The starting design was a 124-residue nanobody, modelled with its CDR2 and CDR3 loops against an HTH LytTR-type domain-containing protein from Capnocytophaga.

Target sequence: MYVEAILNPNYVLMTQEGTYLVEYLIGEVVFTTSISRAMIFTDLHVAHRFKTLLYERFRIKVSVNTYIY

Starting nanobody: QVQLQESGGGLVQAGGSLRLSCAASGRTFSKYAMGWFRQAPGKEREFVATVARDVNFPVYADFVKGRFTLSRDNAKNMVYLQMNSLKPEDTAVYYCGALEGDIITNRRGLYSYWGQGTQVTVSS

Structure prediction before any mutation:
Amino acid sequence: MYVEAILNPNYVLMTQEGTYLVEYLIGEVVFTTSISRAMIFTDLHVAHRFKTLLYERFRIKVSVNTYIY
Amino acid sequence: QVQLQESGGGLVQAGGSLRLSCAASGRTFSKYAMGWFRQAPGKEREFVATVARDVNFPVYADFVKGRFTLSRDNAKNMVYLQMNSLKPEDTAVYYCGALEGDIITNRRGLYSYWGQGTQVTVSS
Repeated sequence: MYVEAILNPNYVLMTQEGTYLVEYLIGEVVFTTSISRAMIFTDLHVAHRFKTLLYERFRIKVSVNTYIY
Repeated sequence: QVQLQESGGGLVQAGGSLRLSCAASGRTFSKYAMGWFRQAPGKEREFVATVARDVNFPVYADFVKGRFTLSRDNAKNMVYLQMNSLKPEDTAVYYCGALEGDIITNRRGLYSYWGQGTQVTVSS
């Protein structure tokens, strides 16, 4: 893990089942098993806002994971 | 390609239960995410539940509120929707849909194959 990645990390939203959020539109969600297709968040607060929305609308629990690619 | 046939619909009183089945033809069933949608008269077809092809990751519409359970049996090429605590507003034609690939979604337009539907009628 490089110092630059620690200072400016990217994030993905991952379920316990090993799926990743690809897209969230009003009322519509897309998940994938391929991390390379995951939506990338650069702002932790935005990622947590989406985590809250996924639970509220769909009862989908995700973790906010650091992603280095 | 896949062909889908729903069954298990019928007339039931409010509070009752039904189990819908979706039979898929062909050896390629394992390539598909599977979903249930429903359509009441005069309304658009709306999402109910979906499950991935390879992982046990079901997604439910908010109105389900724990009343329905989706399950999948790849050995029998079957998808099931167990519907409990049925309400009159659940009255609709229920459709099974299939989407090839590793996508899991409630977006109706991404589903490529559909069954003919099975009628569920819930009386008060």

Numbering runs sequentially along each chain, with no antibody scheme. The structures are computed, and every effect on binding described here comes from a calculation, with no experiment behind it.

CDR3 lay along a target strand. The binder's Ile104 paired backbone to backbone with the target's Phe31, while Thr105 and Asn106 hydrogen-bonded to the backbone of Val29, with Asn106 also reaching Gly27. At one end of this stretch, the binder's Arg107 formed salt bridges with Glu23 and Glu28. At the other, Asp102 made a salt bridge with the target's Arg37 and hydrogen bonds to Thr32 and Thr33, and Ile103 rested against Val30 and Arg37. From CDR2, Phe57 sat among the target's Thr15, Glu17, Thr19, Phe31 and Ile60, Val59 touched Ile60, and Val55 touched Thr33.

The first variant, D54K+V59I+I103D, ranked higher than the start. Position 54 in CDR2 stayed clear of the target, and Ile59 met the target's Ile60 as valine had. Asp103 kept the Val30 contact and took over the Arg37 salt bridge and Thr32 hydrogen bond from the binder's Asp102, which also lost its bond to Thr33. An acid suits a spot beside arginine, but this comparison could not divide the credit among the edits. All three were carried forward.

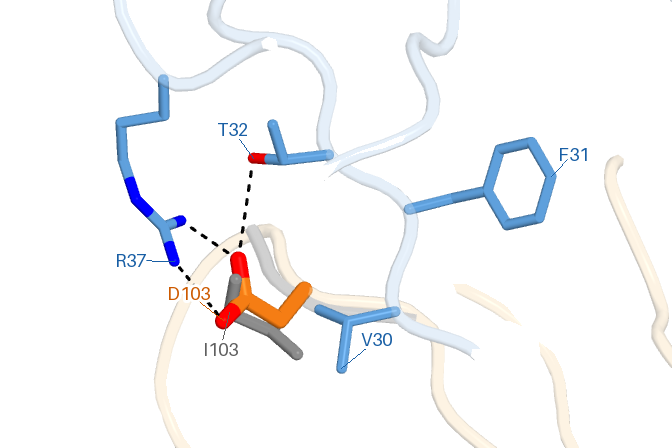
I103D near the target's Val30, Thr32 and Arg37, with the old side chain in gray, the new one in orange and target residues in blue. Only one of the repeated predictions is pictured each time, with dashes for its possible hydrogen bonds; only those that persist from model to model count as bonds in the text.

N106Q was predicted to impair binding severely. In CDR3, Asn106 had hydrogen-bonded to the backbone of the target's Gly27 and Val29. Glutamine kept the Val29 bond and a contact with Glu28 but missed Gly27. It offers the same amide on a longer arm, which may fit poorly so close to the target's main chain.

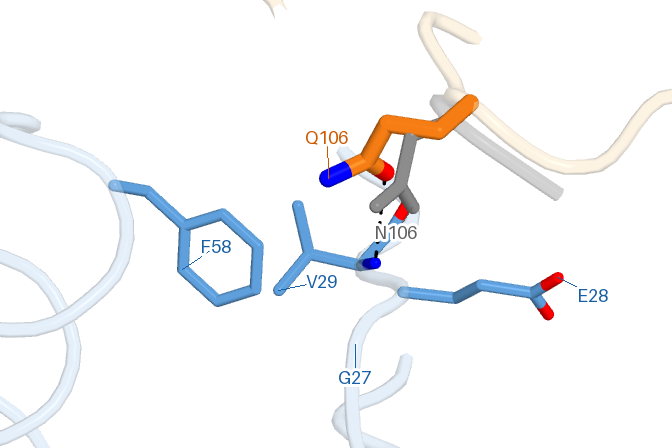
N106Q beside the target's Gly27, Glu28 and Val29.

F57Y also ranked far lower. Of the target residues surrounding Phe57, tyrosine touched only Glu17, and the binder's Val55 shifted from Thr33 to Glu17. The added hydroxyl presumably had trouble fitting into a site partly lined by the nonpolar Phe31 and Ile60.

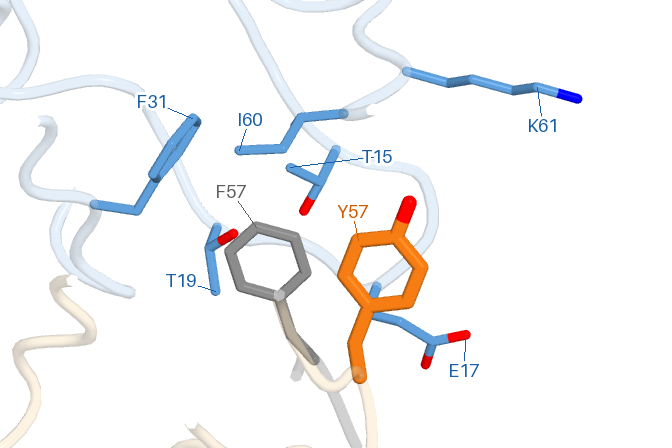
F57Y among the target's Thr15, Glu17, Thr19, Phe31 and Ile60.

With F57N, predicted binding again fell sharply. Asparagine likewise reached only the target's Glu17, and Val55 made the same shift. The binder's Asp102 regained a hydrogen bond to Thr33, which did not make up the loss. A small polar side chain probably cannot cover the surface that the phenyl ring did.

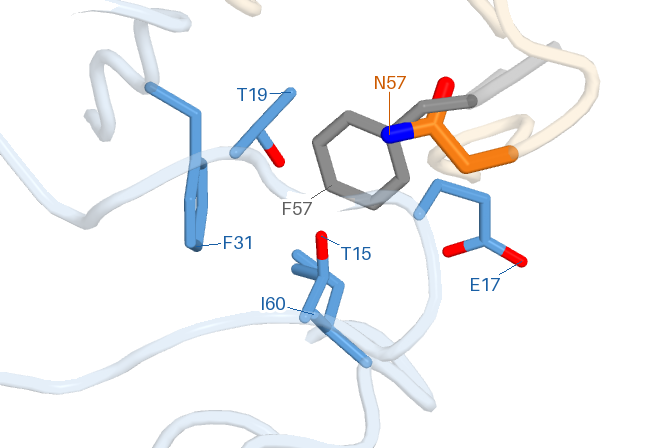
F57N with the target's Thr15, Glu17, Thr19, Phe31 and Ile60.

I59V, which undid one of the earlier edits, ranked lower. Both side chains touched the target's Ile60, although the binder's Val55 lost its contact with Thr33 in this variant. Isoleucine's extra carbon may fill the space against Ile60 better, and the result suggests that V59I had contributed to the first gain.

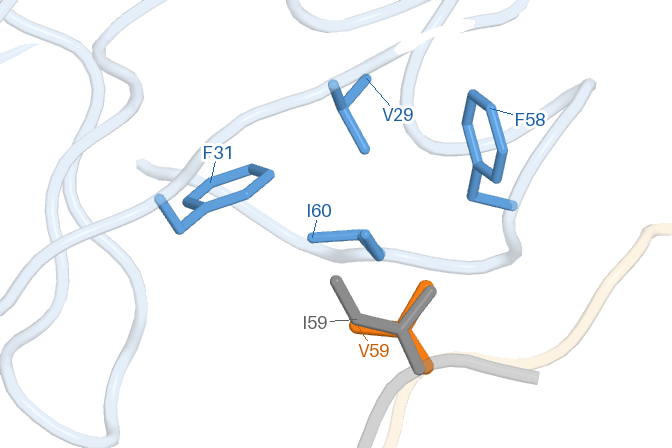
I59V near the target's Phe58 and Ile60.

T105A was predicted to impair binding. Alanine still touched the target's Val30 but had no hydroxyl to bond with the backbone of Val29. New main-chain hydrogen bonds, from the binder's Asp102 to Thr33 and Asn106 to Val29, apparently did not compensate.

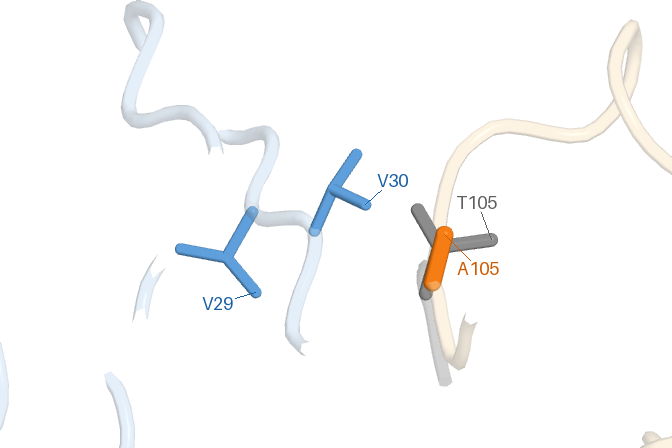
T105A alongside the target's Val29 and Val30.

D103H ranked below the best design so far. Histidine kept the contact with the target's Val30 but gave up the Arg37 salt bridge and the Thr32 hydrogen bond, while the binder's Ile104 came to touch Thr32. A mostly neutral ring is likely a poorer partner for arginine than a carboxylate.

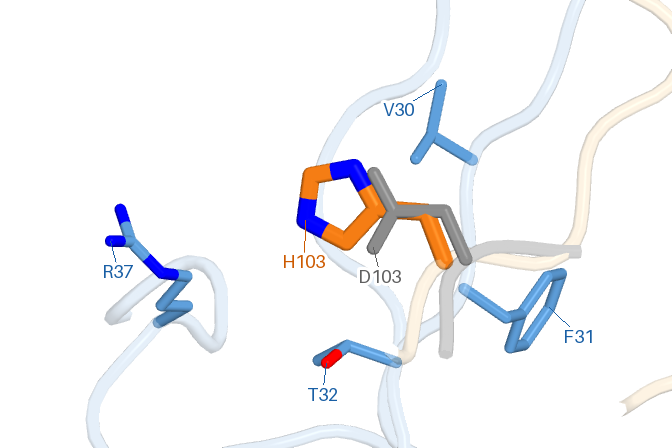
D103H facing the target's Val30, Thr32 and Arg37.

A33N, in CDR1, was predicted to improve binding and was kept. Neither alanine nor asparagine made lasting contact with the target, and the only change at the interface was that the binder's Asp103 lost its hydrogen bond to Thr32. The contacts do not explain the gain. An indirect effect on the neighbouring loops is possible, but only a guess.

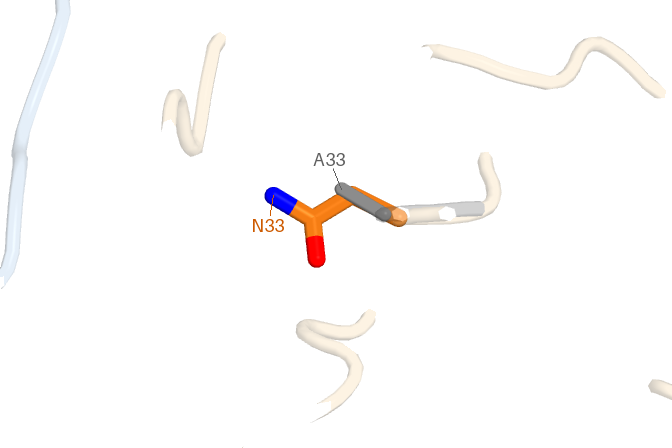
A33N, with no target residue near enough to be drawn.

V55I+D103I+N106Q ranked far below the new best design so far. The variant could not be placed reliably on the target, so its contacts are unknown. It enlarged the residue that had touched the target's Thr33, removed the acid facing Arg37, and repeated the glutamine edit. N106Q had been costly alone and may have been again, but the shares cannot be separated.

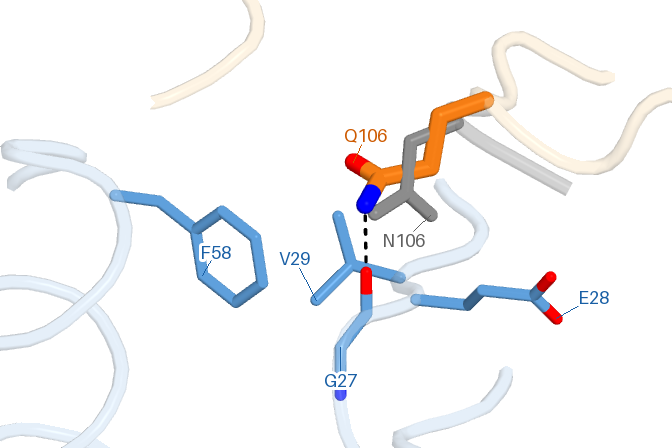
N106Q from this variant, with the target's Gly27, Glu28 and Val29.

For D103Q+N106H+L110F, the prediction was much weaker binding. Here too the model gave no trustworthy placement. Glutamine removed the charge that paired with the target's Arg37, histidine put a ring where Asn106 had bonded to the backbone, and phenylalanine added bulk where Leu110 had only grazed Val30. Any of these could have contributed.

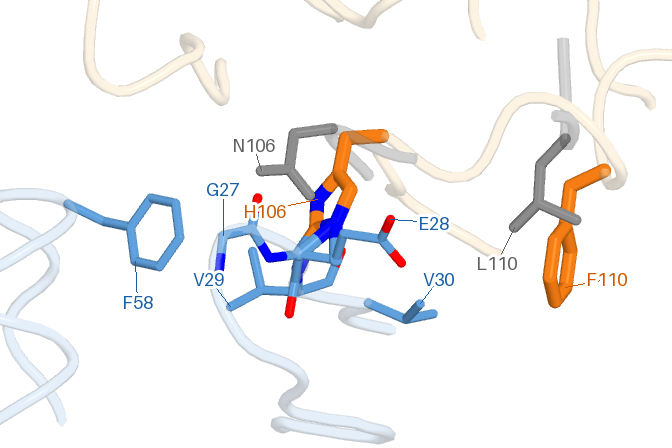
N106H and L110F near the target's Gly27, Glu28, Val29 and Val30.

N56A+T105K+N106T ranked much lower. Position 56 in CDR2 only brushed the target's Glu17 before and after. Lys105 stayed against Val30 but lost the hydrogen bond to Val29, while Thr106 bonded to Val29 and let go of Gly27 and Glu28. The binder's Ile59 gained a contact with Val29, and Asp102 made backbone bonds to Thr32 and Thr33. Given the T105A result, the missing hydroxyl at 105 was a plausible cause, though it was not isolated here.

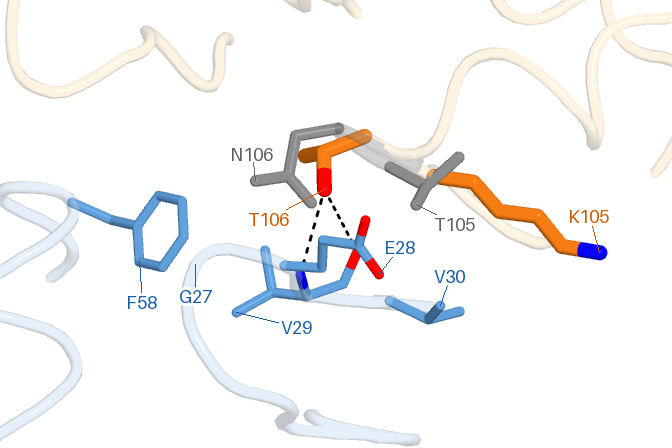
N106T and T105K along the target's Gly27 to Val30.

N33A+I59V+D103I was predicted to impair binding heavily. This restored the starting sequence except for Lys54. Ala33 remained away from the target, Val59 still met Ile60, and Ile103 lay against Val30 and Arg37 without a salt bridge. The drop agreed with the single-edit results at 33 and 59, and with a preference for an acid at 103.

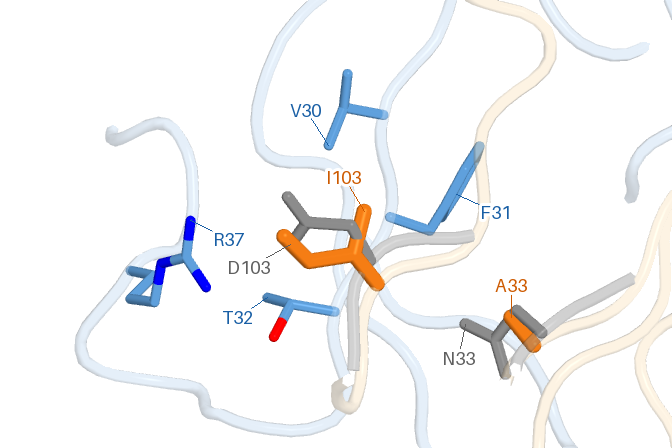
D103I and N33A, shown with the target's Val30, Thr32 and Arg37.

R107Y ranked far lower as well. Tyrosine still leaned on the target's Glu28, but the salt bridges to Glu23 and Glu28 were gone. This acidic patch seems to need a positive charge, for which an aromatic contact was no substitute.

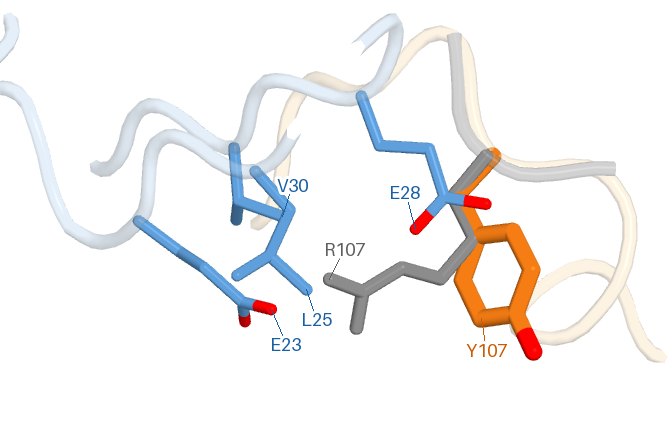
R107Y beside the target's Glu23, Leu25 and Glu28.

T105V brought a large loss in predicted binding. Valine has nearly the shape of threonine, with a methyl in place of the hydroxyl, and it kept the contact with the target's Val30 while losing the bond to Val29. That points to the hydroxyl as the useful feature. The drop was steeper than with alanine, perhaps because valine pushes a nonpolar group toward a polar backbone.

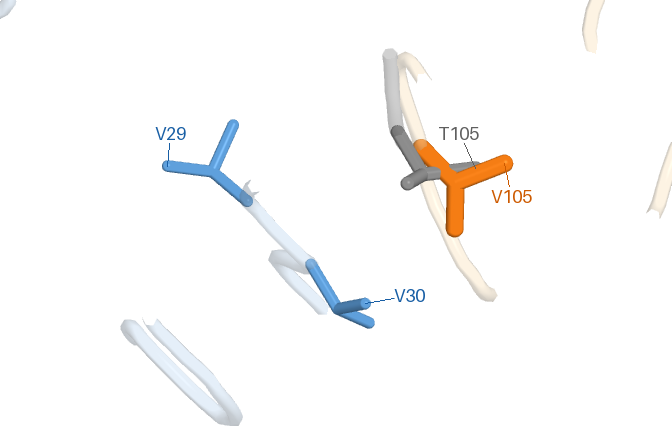
T105V next to the target's Val29 and Val30.

I59K+I104W+R107H ranked far lower, and its position on the target was too uncertain to read contacts from. The edits put a charge where Ile59 had met the target's Ile60, a bulky ring where Ile104 had lain against Phe31, and a shorter, mostly neutral residue where Arg107 had reached Glu23 and Glu28. Each is a chemically plausible problem, but none can be singled out.

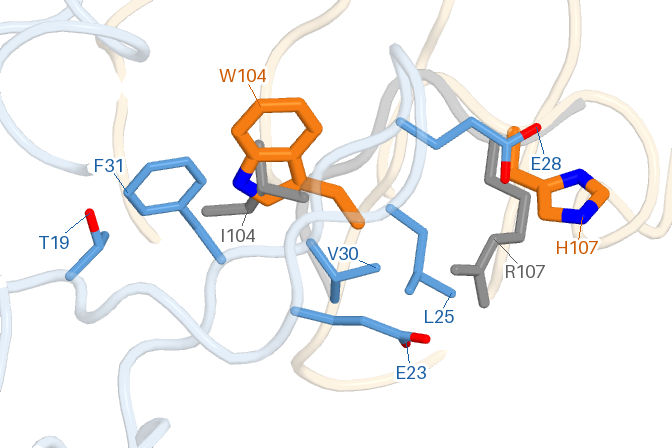
I104W and R107H, laid onto the earlier design's pose, near the target's Glu23, Glu28 and Phe31.

F57Y, now tried with Asn33 present, was again predicted to impair binding greatly. This time tyrosine kept the target's Thr15, Glu17 and Ile60 and hydrogen-bonded to the backbone of Lys61, but still lost Thr19 and Phe31. Elsewhere, the binder's Asp102 bonded to Thr33 and Ile104 touched Thr19. Every replacement for Phe57 had lost Thr19 and Phe31, suggesting that seating the ring against them mattered more than adding a hydrogen bond.

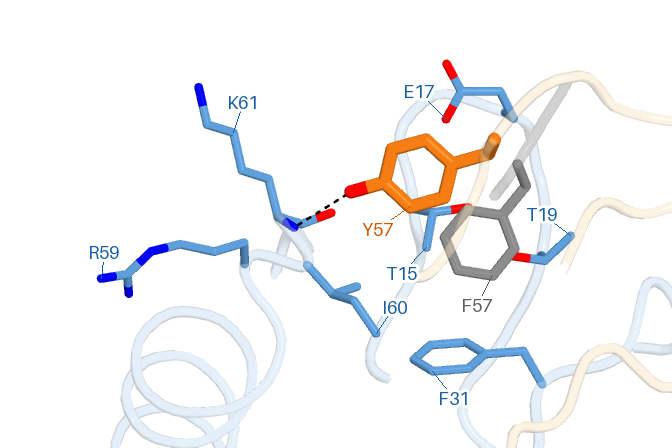
F57Y with the target's Thr19, Phe31, Ile60 and Lys61.

N106T on its own ranked about level with the best design so far and was not kept. Threonine gave up the target's Gly27 and Glu28, but bonded to Val29 through both main chain and side chain, and touched Val29 and Phe58. The binder's Ile59 also reached Phe58. The Gly27 bond was therefore replaceable, and glutamine's trouble more likely lay in its length. The result also shifted suspicion for the N56A+T105K+N106T drop toward the other two edits.

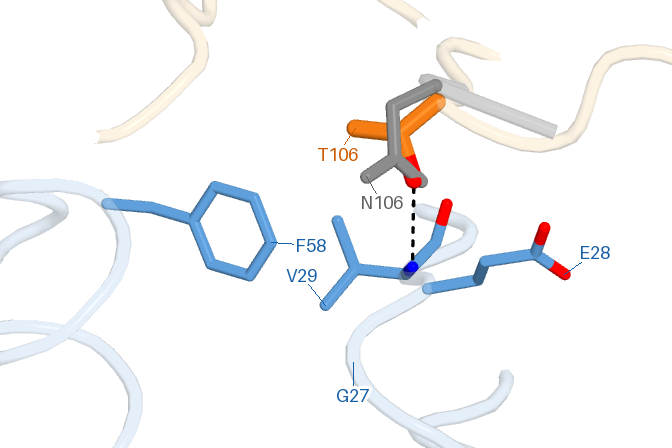
N106T among the target's Gly27, Glu28, Val29 and Phe58.

K31E left predicted binding essentially unchanged and was not adopted either. This CDR1 position had no persistent contact with the target as lysine or as glutamate, which probably explains why reversing its charge mattered so little.

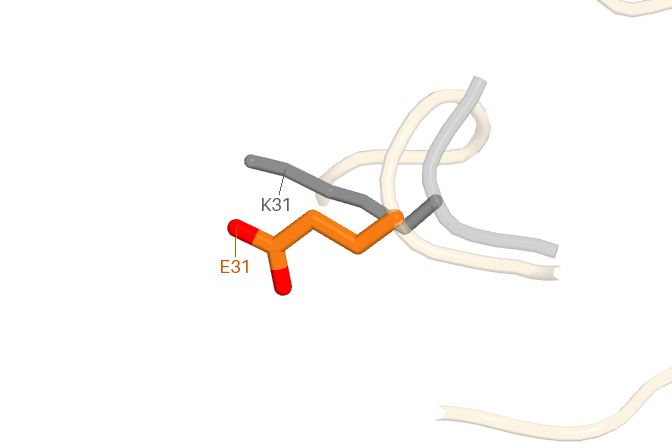
K31E, with no target residue within drawing range.

D103E ranked higher and was kept. Glutamate preserved the salt bridge to the target's Arg37 and the contact with Val30, and it also nestled against Arg37, as the original isoleucine had. Its extra methylene seems to let one side chain supply both the charge of aspartate and some of the nonpolar contact of isoleucine.

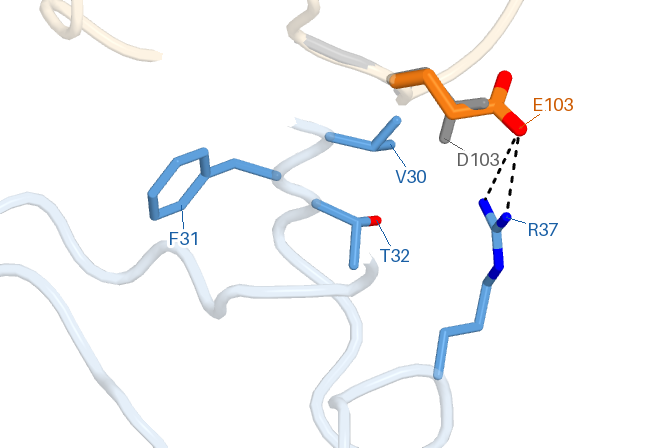
D103E with the target's Val30, Thr32 and Arg37.

That variant was the best overall. It carried A33N+D54K+V59I+I103E relative to the start, ranked far higher than the starting design, and had a confidently predicted interface.

Final nanobody: QVQLQESGGGLVQAGGSLRLSCAASGRTFSKYNMGWFRQAPGKEREFVATVARKVNFPIYADFVKGRFTLSRDNAKNMVYLQMNSLKPEDTAVYYCGALEGDEITNRRGLYSYWGQGTQVTVSS

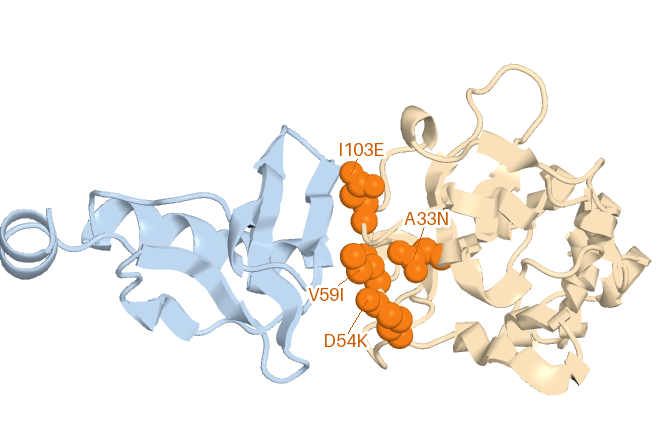
The whole final complex, with the target in pale blue, the binder in pale orange and the side chains that differ from the start as orange spheres.

For this target, the predictions favor a CDR3 that follows the strand from Glu28 to Phe31, with a complementary charge at each end. That means an acid at binder position 103 facing Arg37, preferably glutamate, and arginine at 107 facing Glu23 and Glu28. Between them, Ile104 pairs with the backbone of Phe31, although its side chain was never tested alone. Position 105 favors threonine, whose hydroxyl bonds to the backbone of Val29, and 106 favors a short polar residue, either asparagine or threonine.

In CDR2, the predictions favor phenylalanine at 57, seated against the target's Thr19, Phe31 and Ile60, and isoleucine over valine at 59. Asn33 in CDR1 helped for reasons the contacts did not reveal, and Lys54 came along without evidence of its own. The changes to avoid, by the same predictions, are tyrosine or a small polar residue at 57, loss of the hydroxyl at 105, glutamine at 106, and removal of the charge at 103 or 107.